Side-chain swaps in a minibinder for acyl carrier protein

The target is acyl carrier protein from Actinomycetes: MTETEFKQALAEFATKTADELAMTDDLAEVGVDSIAVYEFLMTVEDRTGAKSAEVDDKVASVQDLFDAVLEASERQNA

The starting binder is: SPGERRRMIAEAKGFVDSGYRLIGRLEAEGNPEVAADIARLRELVEQAERAVEDHPRFDALRRQIFALIRRMFAKRAQ

Predicted complex (target, then binder):
Amino acid sequence: MTETEFKQALAEFATKTADELAMTDDLAEVGVDSIAVYEFLMTVEDRTGAKSAEVDDKVASVQDLFDAVLEASERQNA
Amino acid sequence: SPGERRRMIAEAKGFVDSGYRLIGRLEAEGNPEVAADIARLRELVEQAERAVEDHPRFDALRRQIFALIRRMFAKRAQ
């Protein structure tokens, strides 16, 4: 999943559009609460088939969430 | 303070709404690996809804809810 595709999917859960989202944005400040992250992960799974993304309380920024998604993709391809 | 209490209650109600939305997504997926977990999650979210004015109880339920969600997502990833 590219950064562009990731932002497009995340924007469905946020108060900003994909073009307005910055990777340094705080997830809570853009309207993506802790449970919404799990809904978003299900959307990513639907598009990629990868169910191994892991999130914990250290995931705070858009970049942190993207890194988790990339790590899941890497585990799937390994 | 009365203002802080109202804010905490509003935040708790938002968390409950997010919980019901996630339950709906998980039910639609229909994964048998987590069917029993979905039922348990619904019980906890219903208890949290009843506890929105009881902050210590709500906070304890919130922690249980996230622990369950993390376990559910780990099962789904196998």

All structures and binding effects here are computed predictions rather than experimental measurements.

Does leucine in place of the binder's Phe66 weaken or strengthen its predicted grip?

Prediction: It strengthens it. On helix 3, phenylalanine rests against target Ser34, Ile35 and Tyr38, while leucine keeps only Ser34. A smaller, nonaromatic side chain may fit more comfortably. This candidate becomes the best design so far.

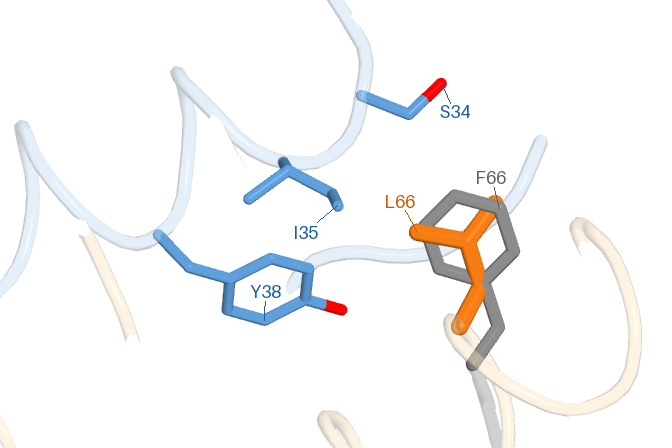
Binder Phe66 (gray) and its replacement leucine (orange), with target Ser34, Ile35 and Tyr38 (blue). Here and below, any dashes link polar atoms that lie close in one sampled model; only those that persist from model to model count as bonds in the text.

Is predicted binding lost with methionine in place of binder Ile69?

Prediction: No, it is preserved. This helix 3 position keeps target Tyr38 but loses Ile35, and binder Ser18 moves its hydrogen bond from target Asp33 to Glu39. Gains and losses may cancel, and isoleucine stays.

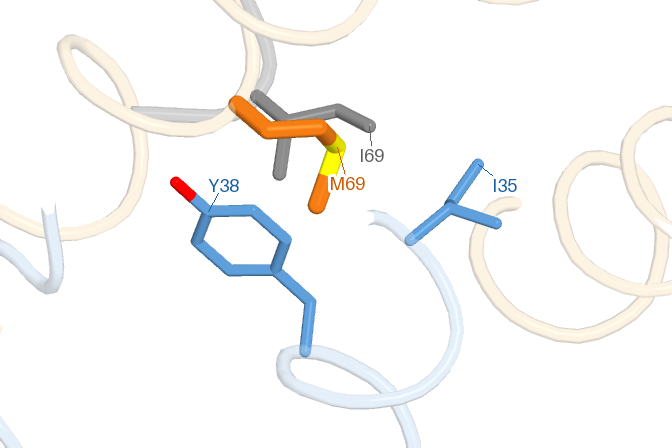
Methionine in place of Ile69, with target Ile35 and Tyr38.

Is a candidate with histidine in place of Arg70 expected to bind worse than the best design so far?

Prediction: No, it is about equivalent. Arginine only grazes target Tyr38, Val55, Asp56 and Asp57, and histidine grazes the first two, so little seems at stake. Arginine stays.

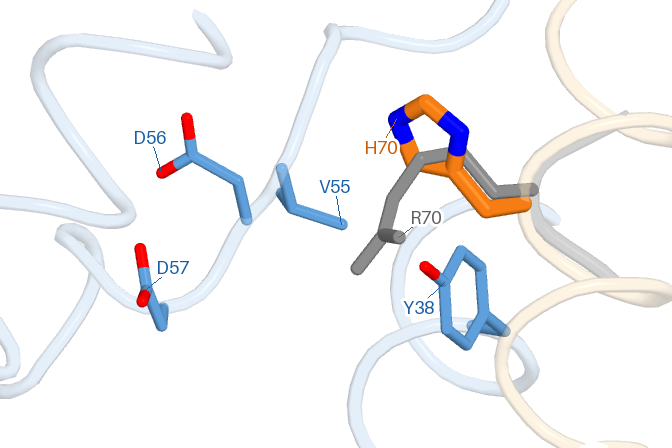
Histidine in place of Arg70, with target Tyr38, Val55, Asp56 and Asp57.

With valine in place of Phe73, does the modelled binder hold more tightly or more loosely?

Prediction: More loosely. Both side chains reach from helix 3 to target Tyr38 and Met42, but valine probably covers them less fully. Binder Leu22 also loses target Tyr38. Phenylalanine stays.

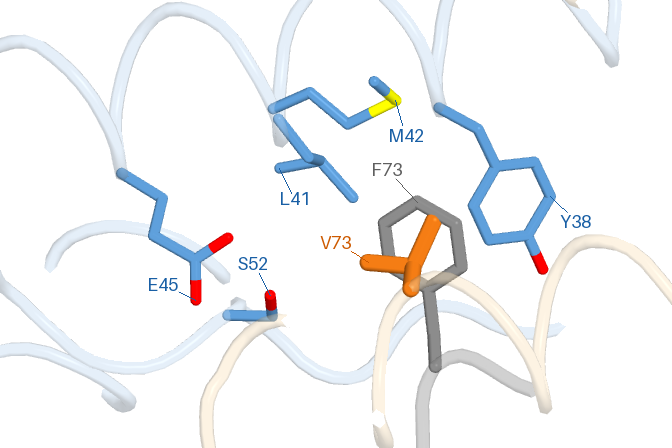
Valine in place of Phe73, with target Tyr38, Leu41 and Met42.

Up, down or flat: where does predicted binding go with tyrosine in place of binder Leu66?

Prediction: Down. Both touch target Ser34, so contacts alone do not explain it. Leucine stays, having outperformed both aromatics, which suggests that a ring fits poorly here.

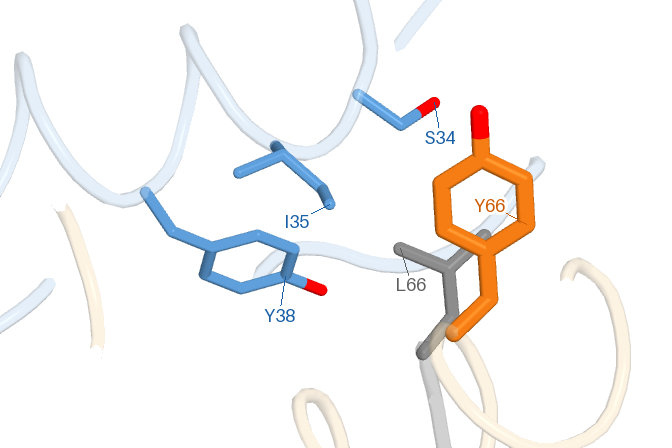
Tyrosine in place of Leu66, with target Ser34, Ile35 and Tyr38.

Do leucine in place of Arg21 and tyrosine in place of Phe73 together weaken or strengthen the binder's computed grip?

Prediction: They weaken it greatly. On helix 1, leucine gives up arginine's salt bridge to target Glu39. Tyrosine keeps target Tyr38 and Met42, adding contact with Leu41 and a hydrogen bond to Glu45. The lost charge pair or the cost of burying a hydroxyl could be responsible. Neither swap is kept.

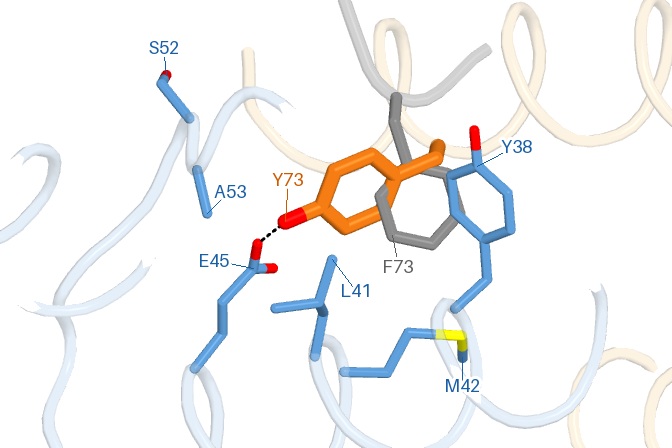
Tyrosine in place of Phe73, with target Tyr38, Leu41, Met42 and Glu45.

Does serine in place of binder Ala77 cost any predicted binding?

Prediction: No, binding holds about steady. Either small residue merely brushes target Ser52, so the hydroxyl apparently adds little. Alanine stays.

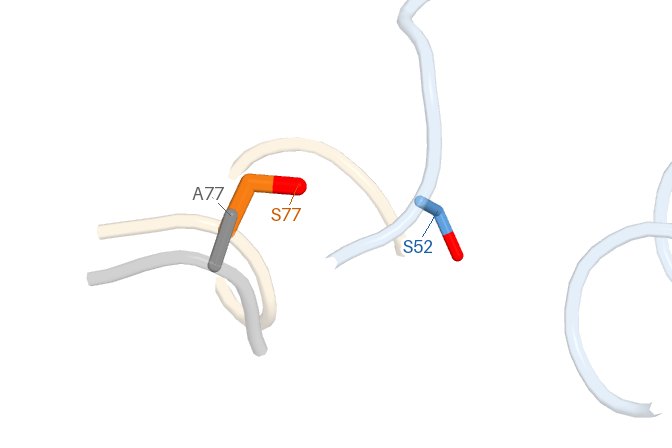
Serine in place of Ala77, with target Ser52.

Is a candidate with valine in place of Arg70 a worse predicted binder than the best design so far?

Prediction: No, it is comparable. Arginine's faint contacts with the target loop disappear, leaving a light touch on target Tyr38. The positive charge seems dispensable, but the swap is not kept.

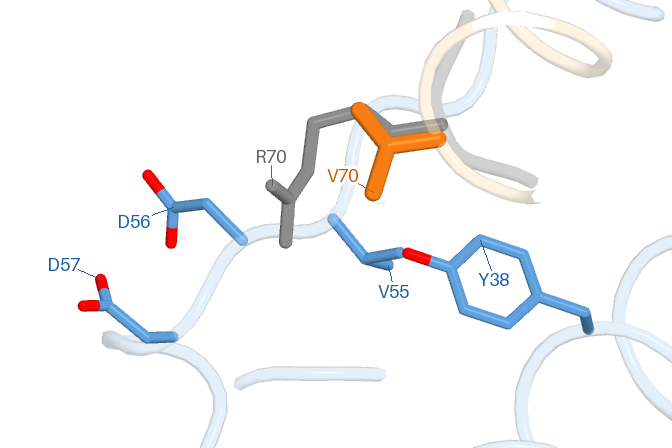
Valine in place of Arg70, with target Tyr38, Val55, Asp56 and Asp57.

Is modelled binding tighter or looser with histidine in place of binder Arg25?

Prediction: Looser. From helix 1, arginine hydrogen-bonds to the target's Glu39 backbone and Thr43 and forms a salt bridge with its Asp46. Shorter and mostly neutral, histidine lies against target Glu39 and Met42 without those bonds, which likely explains the decline. Arginine stays.

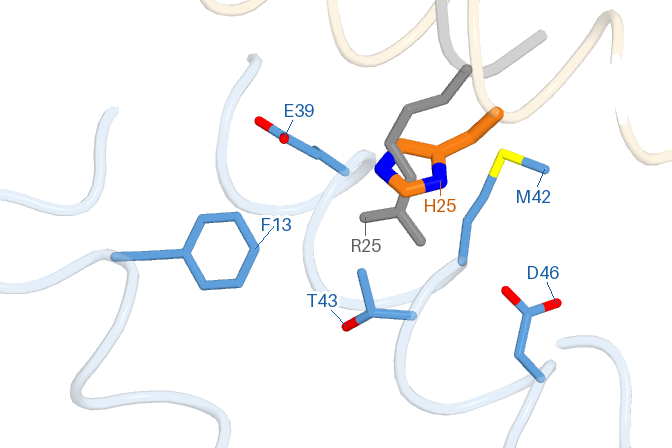
Histidine in place of Arg25, with target Glu39, Met42, Thr43 and Asp46.

Is predicted binding up, down or flat with valine in place of binder Glu29?

Prediction: Down. The swap removes a negative charge near target Glu45, but valine hardly reaches target Met42, where glutamate rests. That packing may matter more than the repulsion. Glutamate stays.

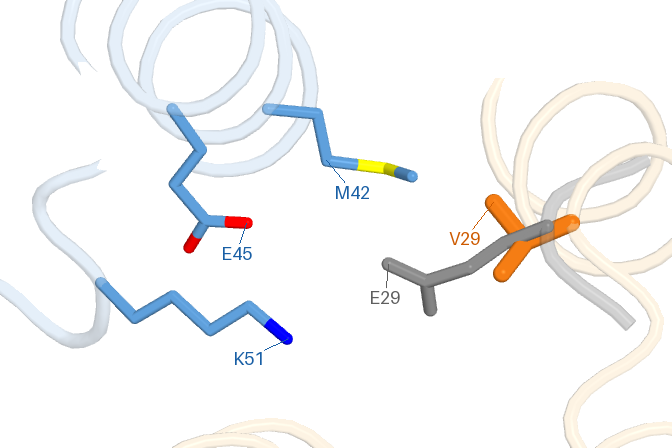
Valine in place of Glu29, with target Met42, Glu45 and Lys51.

Do valine in place of Arg70 and histidine in place of Arg76 weaken or strengthen the binder's predicted hold?

Prediction: They weaken it sharply. Position 70 remains marginal, while position 76 loses its salt bridge to target Glu45. Since the valine alone changes little, losing Arg76 is the likely cause. Both arginines stay.

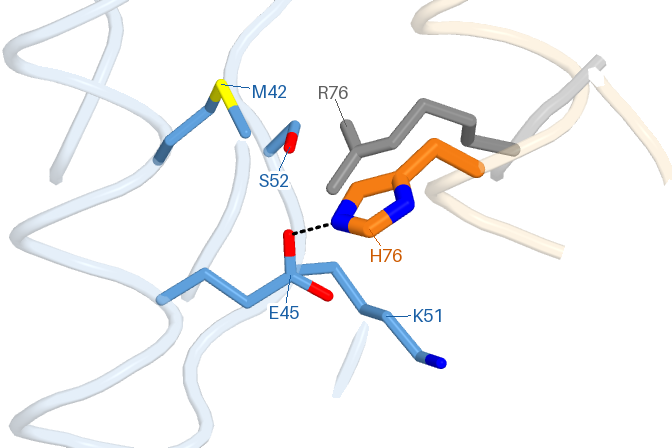
Histidine in place of Arg76, with target Met42, Glu45, Lys51 and Ser52.

Is computed binding lost with histidine in place of binder Arg21?

Prediction: No, it is preserved. Histidine scarcely touches target Glu39, so arginine's salt bridge there seems expendable. This casts suspicion on Tyr73 in the earlier pair, although leucine need not behave like histidine. Arginine stays.

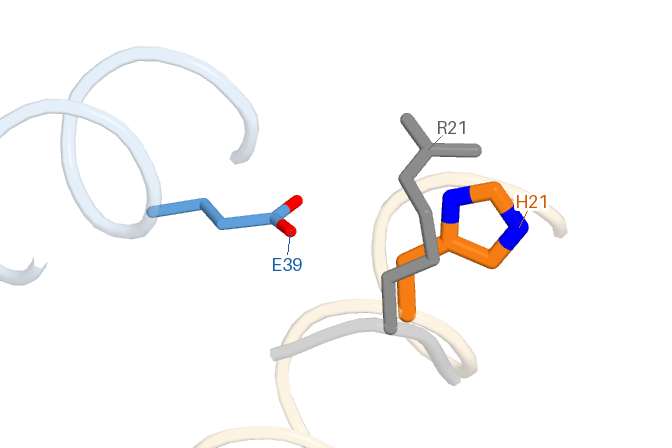
Histidine in place of Arg21, with target Glu39.

Is a candidate with lysine in place of Arg21 and glycine in place of Leu26 expected to bind worse than the best design so far?

Prediction: Yes, far worse. The original residues contact target Glu39 and Met42, respectively, but this candidate cannot be placed reliably, so its contacts are unknown. Glycine removes a hydrophobic side chain and may destabilize helix 1, though neither swap is tested alone. Both are dropped.

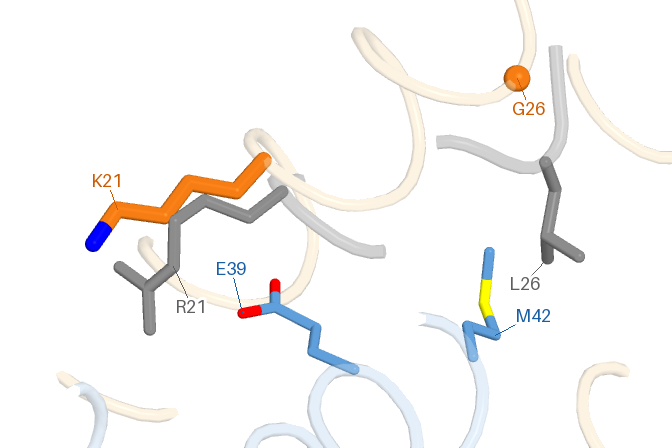
Lysine in place of Arg21 and glycine in place of Leu26, with target Glu39 and Met42.

With arginine in place of Leu22, does the modelled binder attach more tightly or more loosely?

Prediction: Much more loosely. Leucine nestles among target Ile35, Tyr38 and Glu39. Arginine loses Tyr38 and pairs with Glu39 as the binder shifts, costing binder Arg21 its salt bridge and Arg25 some contacts. A long, charged side chain seems to disrupt this largely hydrophobic patch. Leucine stays.

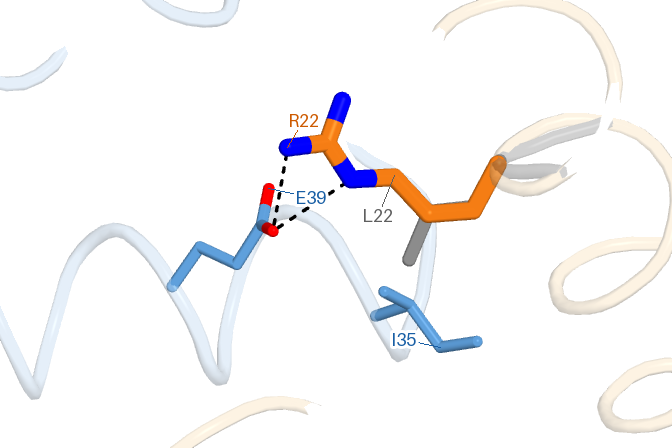
Arginine in place of Leu22, with the old binder overlaid on the new pose beside target Ile35 and Glu39.

Up, down or flat: how does arginine in place of binder Glu29 move predicted binding?

Prediction: Down. Arginine keeps target Met42, hydrogen-bonds to its backbone and replaces a like-charge pairing with salt bridges to target Glu45 and Asp46. These attractive contacts leave the result unexplained. Glutamate stays.

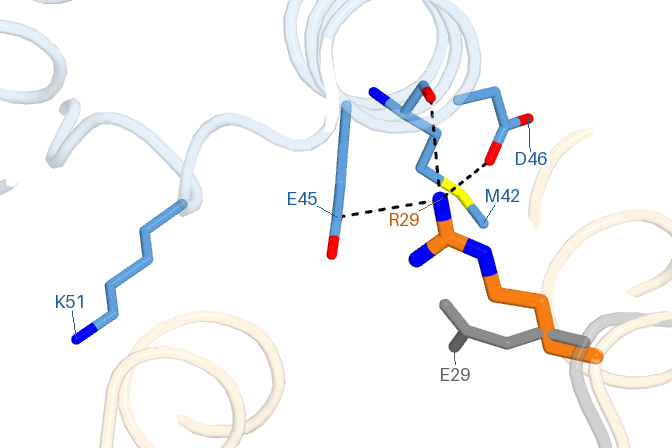
Arginine in place of Glu29, with target Met42, Glu45 and Asp46.

Does isoleucine in place of Phe73 weaken or strengthen the binder's expected grip?

Prediction: It weakens it. As with valine, contacts with target Tyr38 and Met42 survive, while binder Leu22 trades the former for the latter. Branched side chains apparently cannot substitute for the broad ring. Phenylalanine stays.

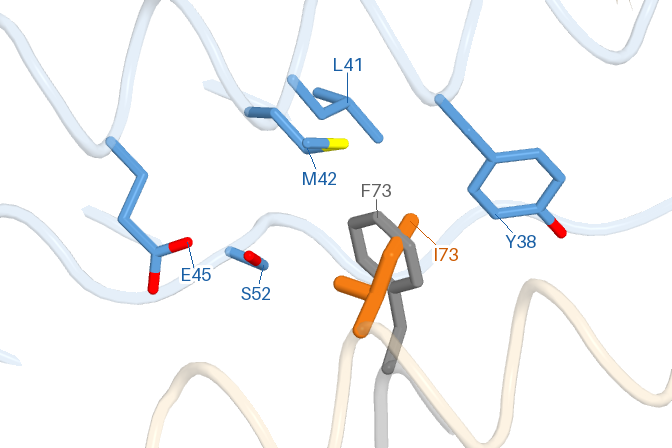
Isoleucine in place of Phe73, with target Tyr38, Leu41 and Met42.

Is predicted binding lost with valine in place of binder Ile69?

Prediction: No, it is gained. Valine keeps target Tyr38 and releases Ile35, which binder Leu66 now touches. Binder Arg25 exchanges its backbone hydrogen bond to target Glu39 for a salt bridge. Methionine also releases Ile35, without benefit, so valine's compactness may be what lets its neighbors settle. This swap is carried forward.

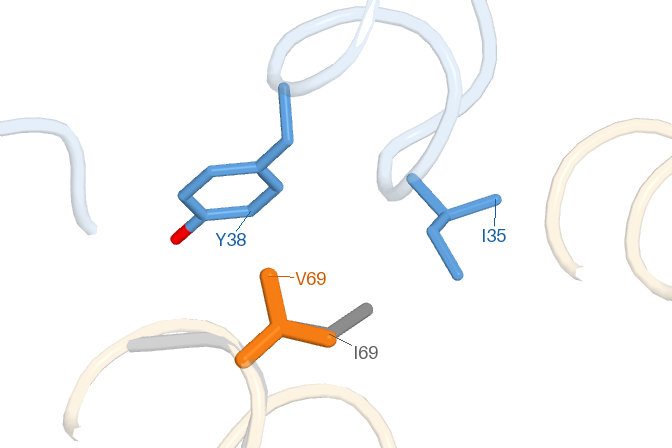
Valine in place of Ile69, with target Ile35 and Tyr38.

Is computed binding up, down or flat with lysine in place of Phe15 and glutamate in place of Arg62 on the binder?

Prediction: Up. Position 15 moves from target Ile35 to Asp33, where a positive charge plausibly helps. Position 62, previously without a stable contact, hydrogen-bonds to target Ser34. Their contributions cannot be separated, and both swaps are kept.

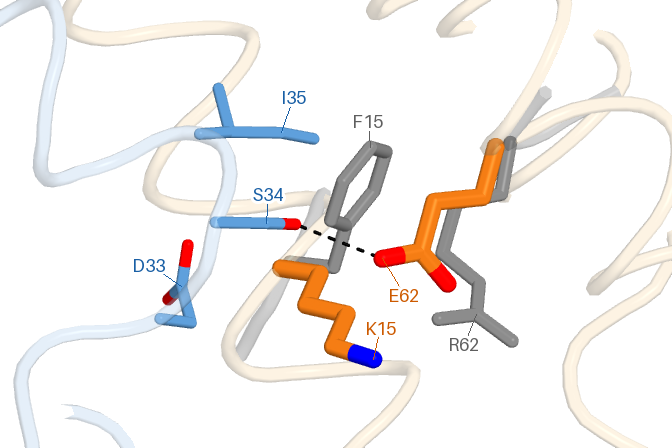
Lysine in place of Phe15 and glutamate in place of Arg62, with target Asp33, Ser34 and Ile35.

The best design overall carries Lys15, Glu62, Leu66 and Val69. It has a confidently modelled interface and is predicted to bind far better than the starting design.

Its sequence is: SPGERRRMIAEAKGKVDSGYRLIGRLEAEGNPEVAADIARLRELVEQAERAVEDHPRFDALERQILALVRRMFAKRAQ

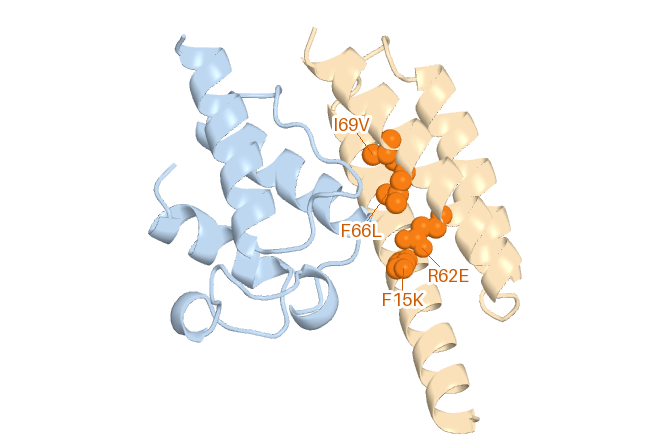
The final complex, with the target pale blue, the binder pale orange and side chains that differ from the start as orange spheres.

The predictions favor a hydrophobic center on binder helices 1 and 3, covering target Ile35, Tyr38 and Met42. On the binder, that means leucine at 22, 66 and probably 26, compact valine at 69 and phenylalanine at 73. Around it, they favor binder Arg25 reaching target Thr43 and Asp46, binder Arg76 pairing with target Glu45, and binder Lys15 and Glu62 together facing target Asp33 and Ser34. Binder Glu29 outperforms both replacements despite its acidic neighbor, while positions 21, 70 and 77 tolerate the single swaps tried.

The predictions disfavor arginine at binder position 22, aromatic rings at 66, smaller branched residues at 73, histidine at 25 and probably 76, and, less certainly, glycine at 26 and tyrosine at 73. Extra salt bridges alone do not guarantee better predicted binding.